The target is a bacterial putative pre-16S rRNA nuclease.

Target sequence: MRLMGLDVGDKRIGVALSDEGAIIATPKETLERRGNRKDIAHLLELARIEDVAEILVGMPLSLDGSEGPQAKKIGRFIEALREATELTVTTWDERFTTVGAERALLEADMSRAKRKQTIDKVAAALILQGYLDSRST

Starting nanobody sequence: QVQLQESGGGLVQAGGSLRLSCAASGSVSSISAMGWYRQAPGKQRELVAVIRRGRTYYADSVKGRFTISRDNAKNTVYLQMDSLRPEDTAVYYCNARGLLLLFLQYWGQGTQVTVSS

Backbone model:
Amino acid sequence: MRLMGLDVGDKRIGVALSDEGAIIATPKETLERRGNRKDIAHLLELARIEDVAEILVGMPLSLDGSEGPQAKKIGRFIEALREATELTVTTWDERFTTVGAERALLEADMSRAKRKQTIDKVAAALILQGYLDSRST
Amino acid sequence: QVQLQESGGGLVQAGGSLRLSCAASGSVSSISAMGWYRQAPGKQRELVAVIRRGRTYYADSVKGRFTISRDNAKNTVYLQMDSLRPEDTAVYYCNARGLLLLFLQYWGQGTQVTVSS
Repeated sequence: MRLMGLDVGDKRIGVALSDEGAIIATPKETLERRGNRKDIAHLLELARIEDVAEILVGMPLSLDGSEGPQAKKIGRFIEALREATELTVTTWDERFTTVGAERALLEADMSRAKRKQTIDKVAAALILQGYLDSRST
Repeated sequence: QVQLQESGGGLVQAGGSLRLSCAASGSVSSISAMGWYRQAPGKQRELVAVIRRGRTYYADSVKGRFTISRDNAKNTVYLQMDSLRPEDTAVYYCNARGLLLLFLQYWGQGTQVTVSS
């Protein structure tokens, strides 16, 4: 079964896909935001083409577990997504995950501009990979 | 960074067996997953098998015939290929993925496997 991971931002949505064994996450594309309805239609068509069984959405909670303004915007996106599909839509807590650790290591190894571009391109894959790894422990 | 060296390819009759090996060197502590891909002439490279943290996946076309394993002490991945068929003929590529560097992929040079009928 293949999974899709989403990194929902204000201007872009990062998209990652897993292999059919749900072991490895790989970046797929970056979608420029055009509103929840249009964005969701695009994502669901991609999910159909790629035979996706589950959609994972990263949730950027504060370190204390509270929801900030970004988490609430993502919550509304998730509600709209669940209304538009029968696919399982799972949220994944980004706190203290592989995403945070990888971002820190990338920042240590790269120039500031390159680090920002790099993280933006791979964040969805990092989120999805953290979820895939958690299922095996 | 990471260098991969495949070995064990060759010519074998249908029904025969081969064992591929891929040794990783360099920054091997950053490797999170290893696997095998293959590419037949005129076709796209396809996933054969992958291993990460003891979990394995096999393409349907090889399931039950191929076995992937990893020796972490030697940083080596193996592909045991049994009951070989002519359609398994391809160049086989070792692949390693680092989680710490943009999900960067490292590829070996490839080793030819030819299965005669």

All structures and outcomes here are computational predictions, with nothing measured in a lab.

The first candidate makes three changes to the nanobody: A33S in CDR1, and G98S and L99E in CDR3. A33 grazes target I24, G98 has no steady contact, and L99 grazes target E102. The short version for this trio: likely better binding. E99 now packs against target Q129, and binder F103 picks up target A25. Closer CDR3 contact may explain the gain, though no single change can be credited. This becomes the parent sequence, on which further changes are made.

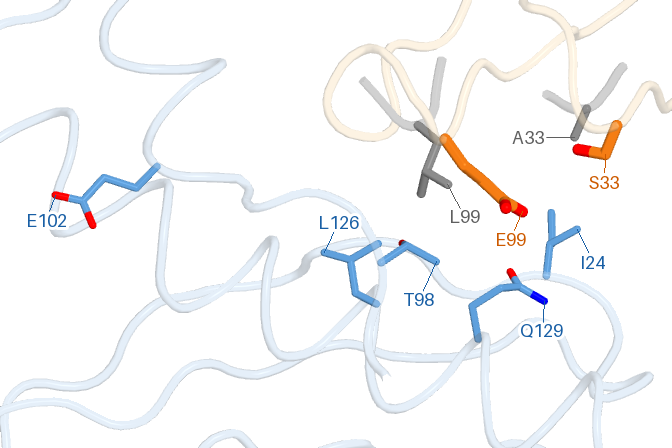
L99E and A33S near target I24, E102 and Q129, with old side chains gray, new ones orange and target residues blue. Each close-up shows one of several predicted models, with close polar atoms joined by dashes; some don't hold up in repeat predictions, and the text doesn't count them.

Y58S changes a CDR2 residue with no steady target contact. Predicted binding after Y58S is stronger. The serine makes no steady contact either, and binder F103 loses target A25, so the contacts do not explain the gain. Y58S joins the parent sequence.

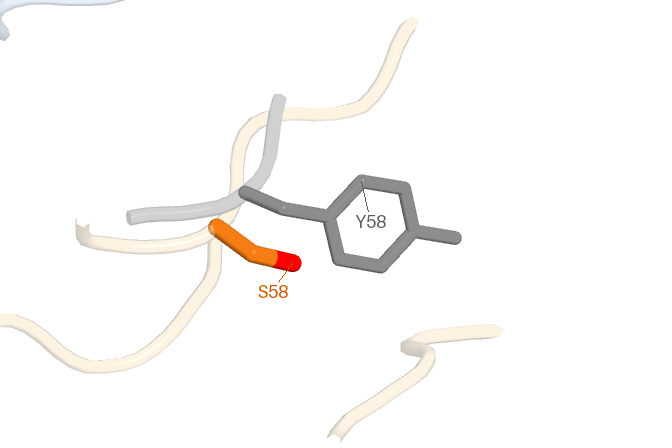
Y58S, with no target residue close enough to draw.

The next candidate combines S33L with V50F and R55T in CDR2. S33 brushes target I24, V50 rests on target I23 and I24, and R55 lies against target I23 and S136. Placed in the parent sequence, these changes shift predicted binding very unfavorably. The complex can no longer be modelled with confidence. Two larger side chains may crowd target I24, but that is a guess. The changes are dropped.

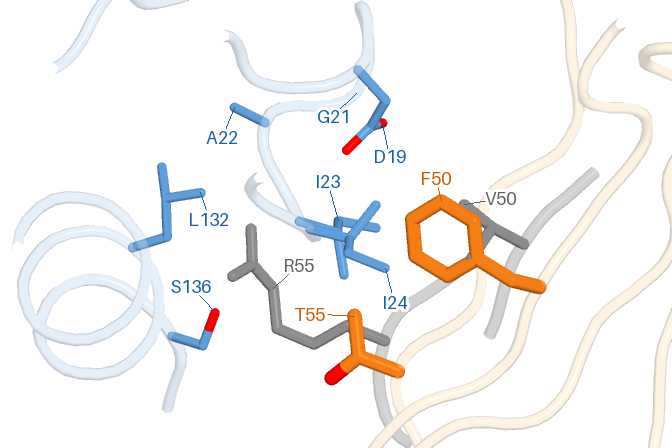
R55T and V50F near target I23, I24, L132 and S136.

Y57Q in CDR2 comes with L102F and F103A in CDR3. Y57 hydrogen-bonds to target E20 and touches G21, L102 contacts target M110 and V122, and F103 sits among target P27, V122, A125 and L126. Once these changes are made, the modelled interaction is severely undermined. Q57 lacks the hydrogen bond, F102 moves to target L126 and Q129, and A103 scarcely reaches target V122. Uncovering that hydrophobic patch is one plausible cause. The parent sequence stays.

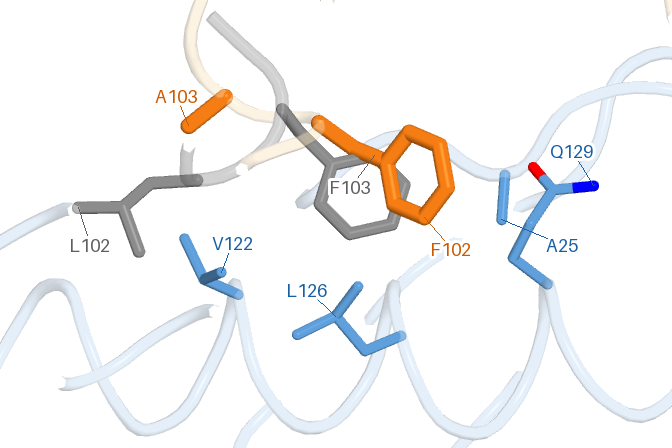
L102F and F103A near target A25, V122, L126 and Q129, with the old binder laid onto the new pose.

R55Y replaces the CDR2 arginine lying against target I23 and S136. Versus the parent sequence, the R55Y variant is probably the weaker binder. The tyrosine keeps target S136 and hydrogen-bonds to its backbone, but gives up I23. Arginine's long, flexible chain may span both residues better than a rigid ring. R55 is kept.

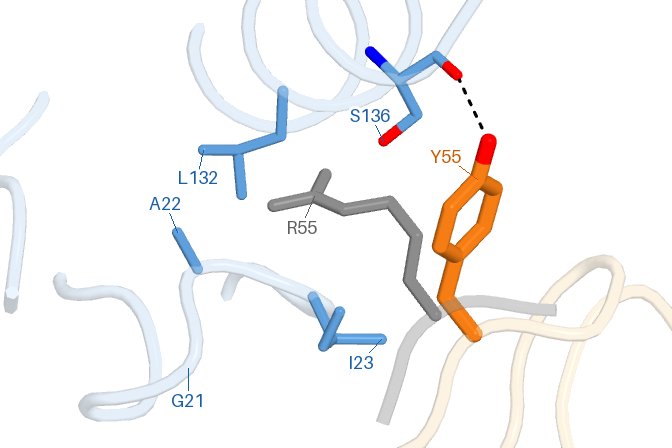
R55Y near target A22, I23, L132 and S136.

R53N changes a CDR2 arginine that forms a salt bridge with target D133. The short version for R53N: likely no change in binding. The asparagine only skims D133. The lost bridge seems dispensable, perhaps because binder R52 pairs with the same aspartate. The change is not carried forward.

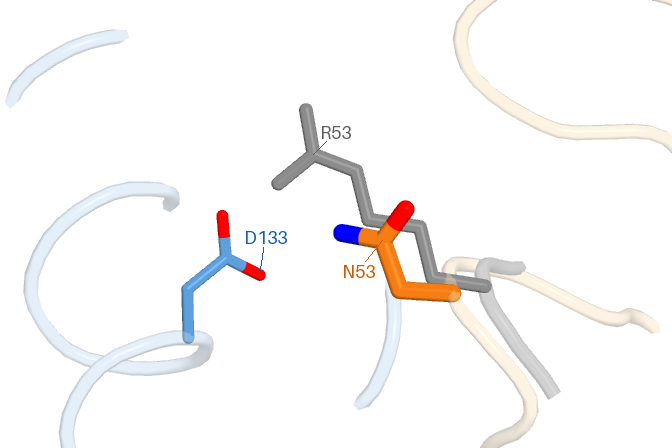
R53N beside target D133.

R52H in CDR2 is paired with L101W in CDR3. R52 packs against target I24 and Q129 and forms a salt bridge with D133, while L101 has no steady partner. Binding after these changes is predicted to be weaker. H52 touches target I23 and I24 and hydrogen-bonds to Q129 and D133, and W101 just reaches target L105. A mostly neutral histidine may be a poor substitute for the charge pair, although the tryptophan could share the blame. Neither is kept.

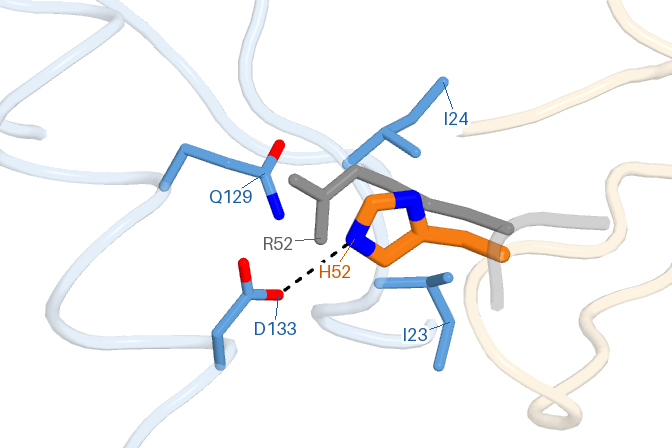
R52H among target I23, I24, Q129 and D133.

R55Y returns alongside F103W. R55 contacts target I23 and S136, and F103 covers target P27, V122, A125 and L126. In the parent sequence, this pair shifts computed binding sharply for the worse, and it is discarded. The nanobody settles differently, with W103 gaining target L106 but leaving A125 and L126. R55Y alone costs less, so the tryptophan probably adds harm, perhaps by being too bulky for this patch.

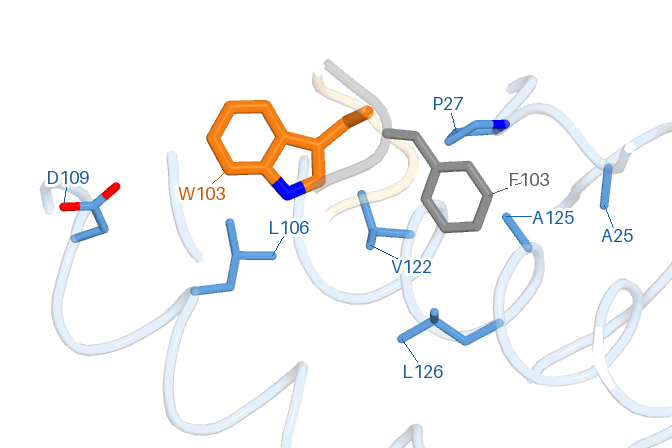
F103W near target P27, L106, V122, A125 and L126.

Another candidate joins R52H to L102W. R52 holds its salt bridge with target D133, and L102 rests on target M110 and V122. Once both are changed, the predicted interaction is greatly weakened. H52 offers D133 only a hydrogen bond, W102 relocates to target I24, L126 and Q129, and binder F103 loses target A125. The move resembles that of F102, suggesting that a ring here disturbs how the loop sits. The parent sequence is unchanged.

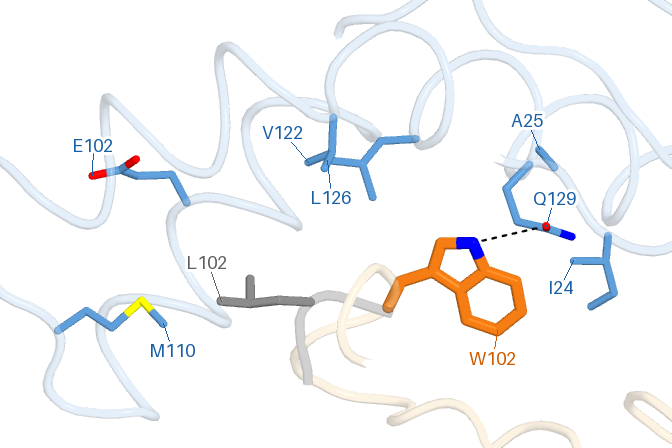
L102W near target I24, M110, V122, L126 and Q129.

R53Y and F103M alter an arginine bridging to target D133 and the ring covering target P27, V122, A125 and L126. Versus the parent sequence, this variant is probably an equally good binder. Y53 hardly meets D133, while M103 keeps all of that patch except P27. A flexible hydrophobic chain of similar size can apparently stand in for phenylalanine. Neither change is adopted.

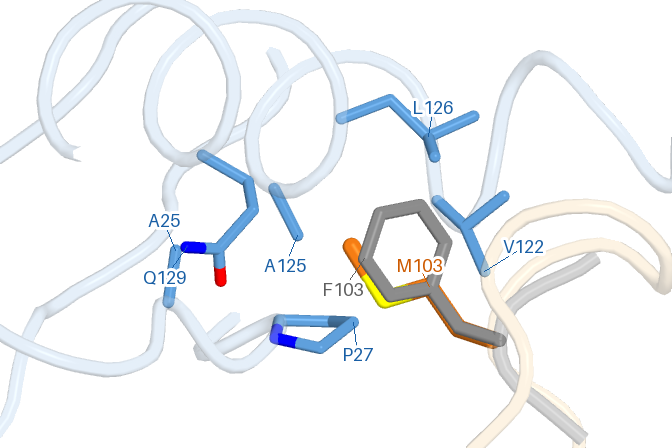
F103M near target P27, V122, A125 and L126.

R97L and L102M both fall in CDR3. R97 lies on target I24 and hydrogen-bonds to the backbone of A25, and L102 touches target M110 and V122. The short version for this pair: likely better binding. L97 packs against target T26, M102 reaches target M110 and T118, and binder F103 regains target A25. The loop may fit more comfortably, though the two contributions cannot be separated here. Both enter the parent sequence.

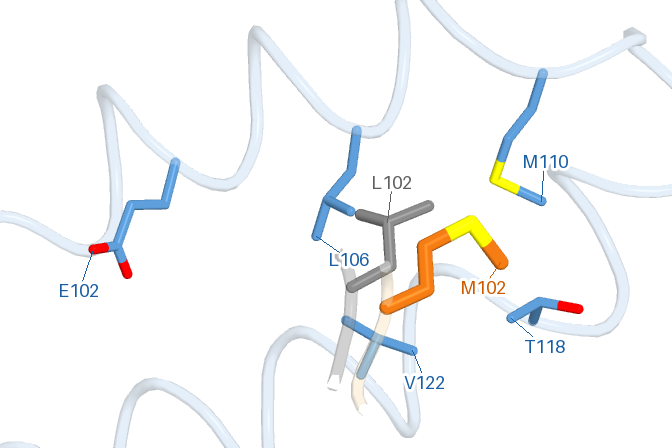
L102M near target L106, M110, T118 and V122.

L100F and L101K change two CDR3 leucines that lack steady target contacts. Binding after these changes is expected to be stronger. F100 packs against E102 and L126 in the target's helices, while K101 finds no steady partner. The ring plausibly covers unused surface, and lysine may suit a position facing water. Both are carried forward, even though binder framework residue D60 now lies near the similarly charged target E20.

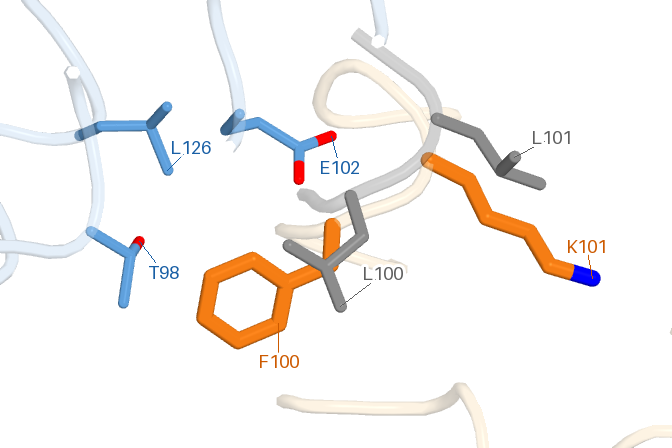
L100F and L101K with target T98, E102 and L126.

T56V in CDR2 is combined with L97R, which restores the starting arginine. T56 lightly touches target I23, as L97 does target I24 and T26. Placed in the parent sequence, the pair shifts predicted binding unfavorably. V56 still only grazes I23, R97 contacts I24 and hydrogen-bonds to T26, and binder S33 loses its packing against I24. Both comparisons at position 97 lean toward leucine, but neither isolates it. The pair is set aside.

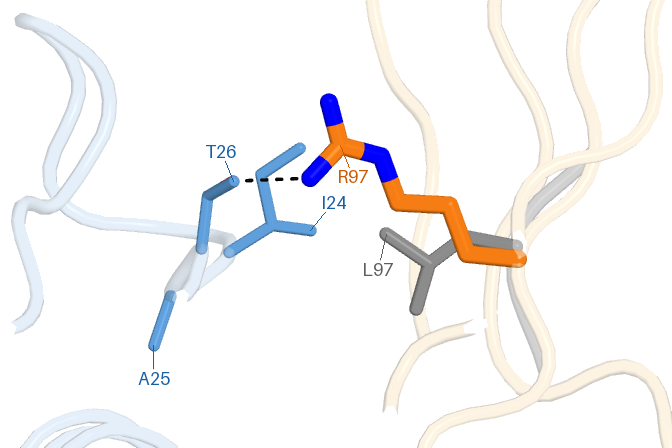
L97R beside target I24, A25 and T26.

R52S changes only the arginine that contacts target I24 and Q129 and bridges to D133. Once R52S is made, the modelled interaction is undermined. The serine merely brushes target I23 and I24, and binder E99 now sits close to D133, negative beside negative. Arginine likely supplies both reach and a balancing charge, which also fits the histidine candidates. R52 stays.

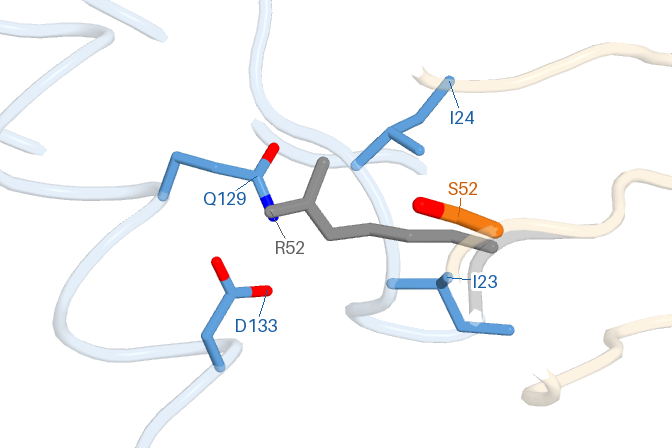
R52S near target I23, I24, Q129 and D133.

M102G removes the CDR3 side chain that now rests on target L106 and M110. Versus the parent sequence, the M102G variant probably binds about as well. The glycine makes only faint contact with target A104 and V122, and binder D60 is no longer close to target E20. Either methionine's packing adds little, or reduced repulsion offsets its loss. M102 is retained.

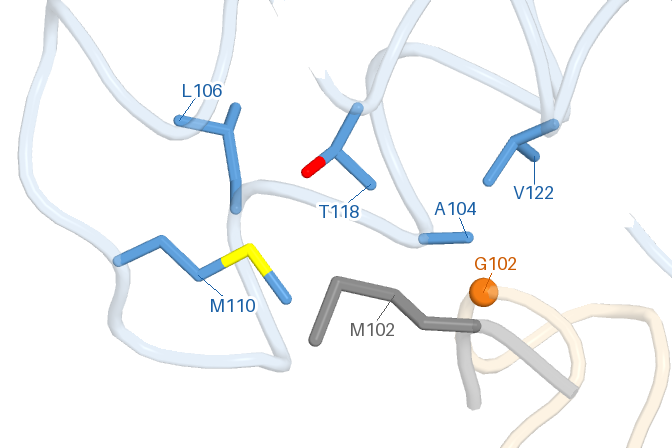
M102G near target A104, L106, M110 and V122.

The best design overall carries A33S, Y58S, R97L, G98S, L99E, L100F, L101K and L102M. It is predicted to bind far better than the starting nanobody, and its interface is modelled with confidence.

Final sequence: QVQLQESGGGLVQAGGSLRLSCAASGSVSSISSMGWYRQAPGKQRELVAVIRRGRTYSADSVKGRFTISRDNAKNTVYLQMDSLRPEDTAVYYCNALSEFKMFLQYWGQGTQVTVSS

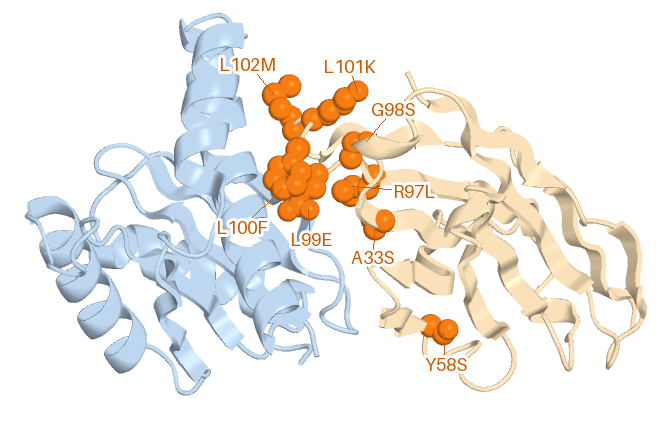
The final complex, with the target pale blue, the binder pale orange and side chains that differ from the start as orange spheres.

Against this target, the predictions favor polar anchors in CDR2 and hydrophobic packing in CDR3. In CDR2, they favor arginine at position 52 to pair with target D133, and arginine over tyrosine at 55 to span target I23 and S136. Binder Y57 hydrogen-bonds to target E20, though it is never tested alone. Binder position 53 tolerates losing its charge, and serine is preferred to tyrosine at 58 for reasons the contacts do not reveal.

In CDR3, the predictions favor phenylalanine or a similarly sized hydrophobic residue at position 103, covering target V122, A125 and L126. They also favor binder F100 against target E102 and L126, tested together with K101, and the binder pair L97 and M102, although 102 also accepts glycine.

The predictions argue against shorter, uncharged side chains at binder position 52. With less certainty, because the evidence comes from combined changes, they also argue against alanine or tryptophan at 103, aromatic rings at 102, and added bulk at 33 and 50.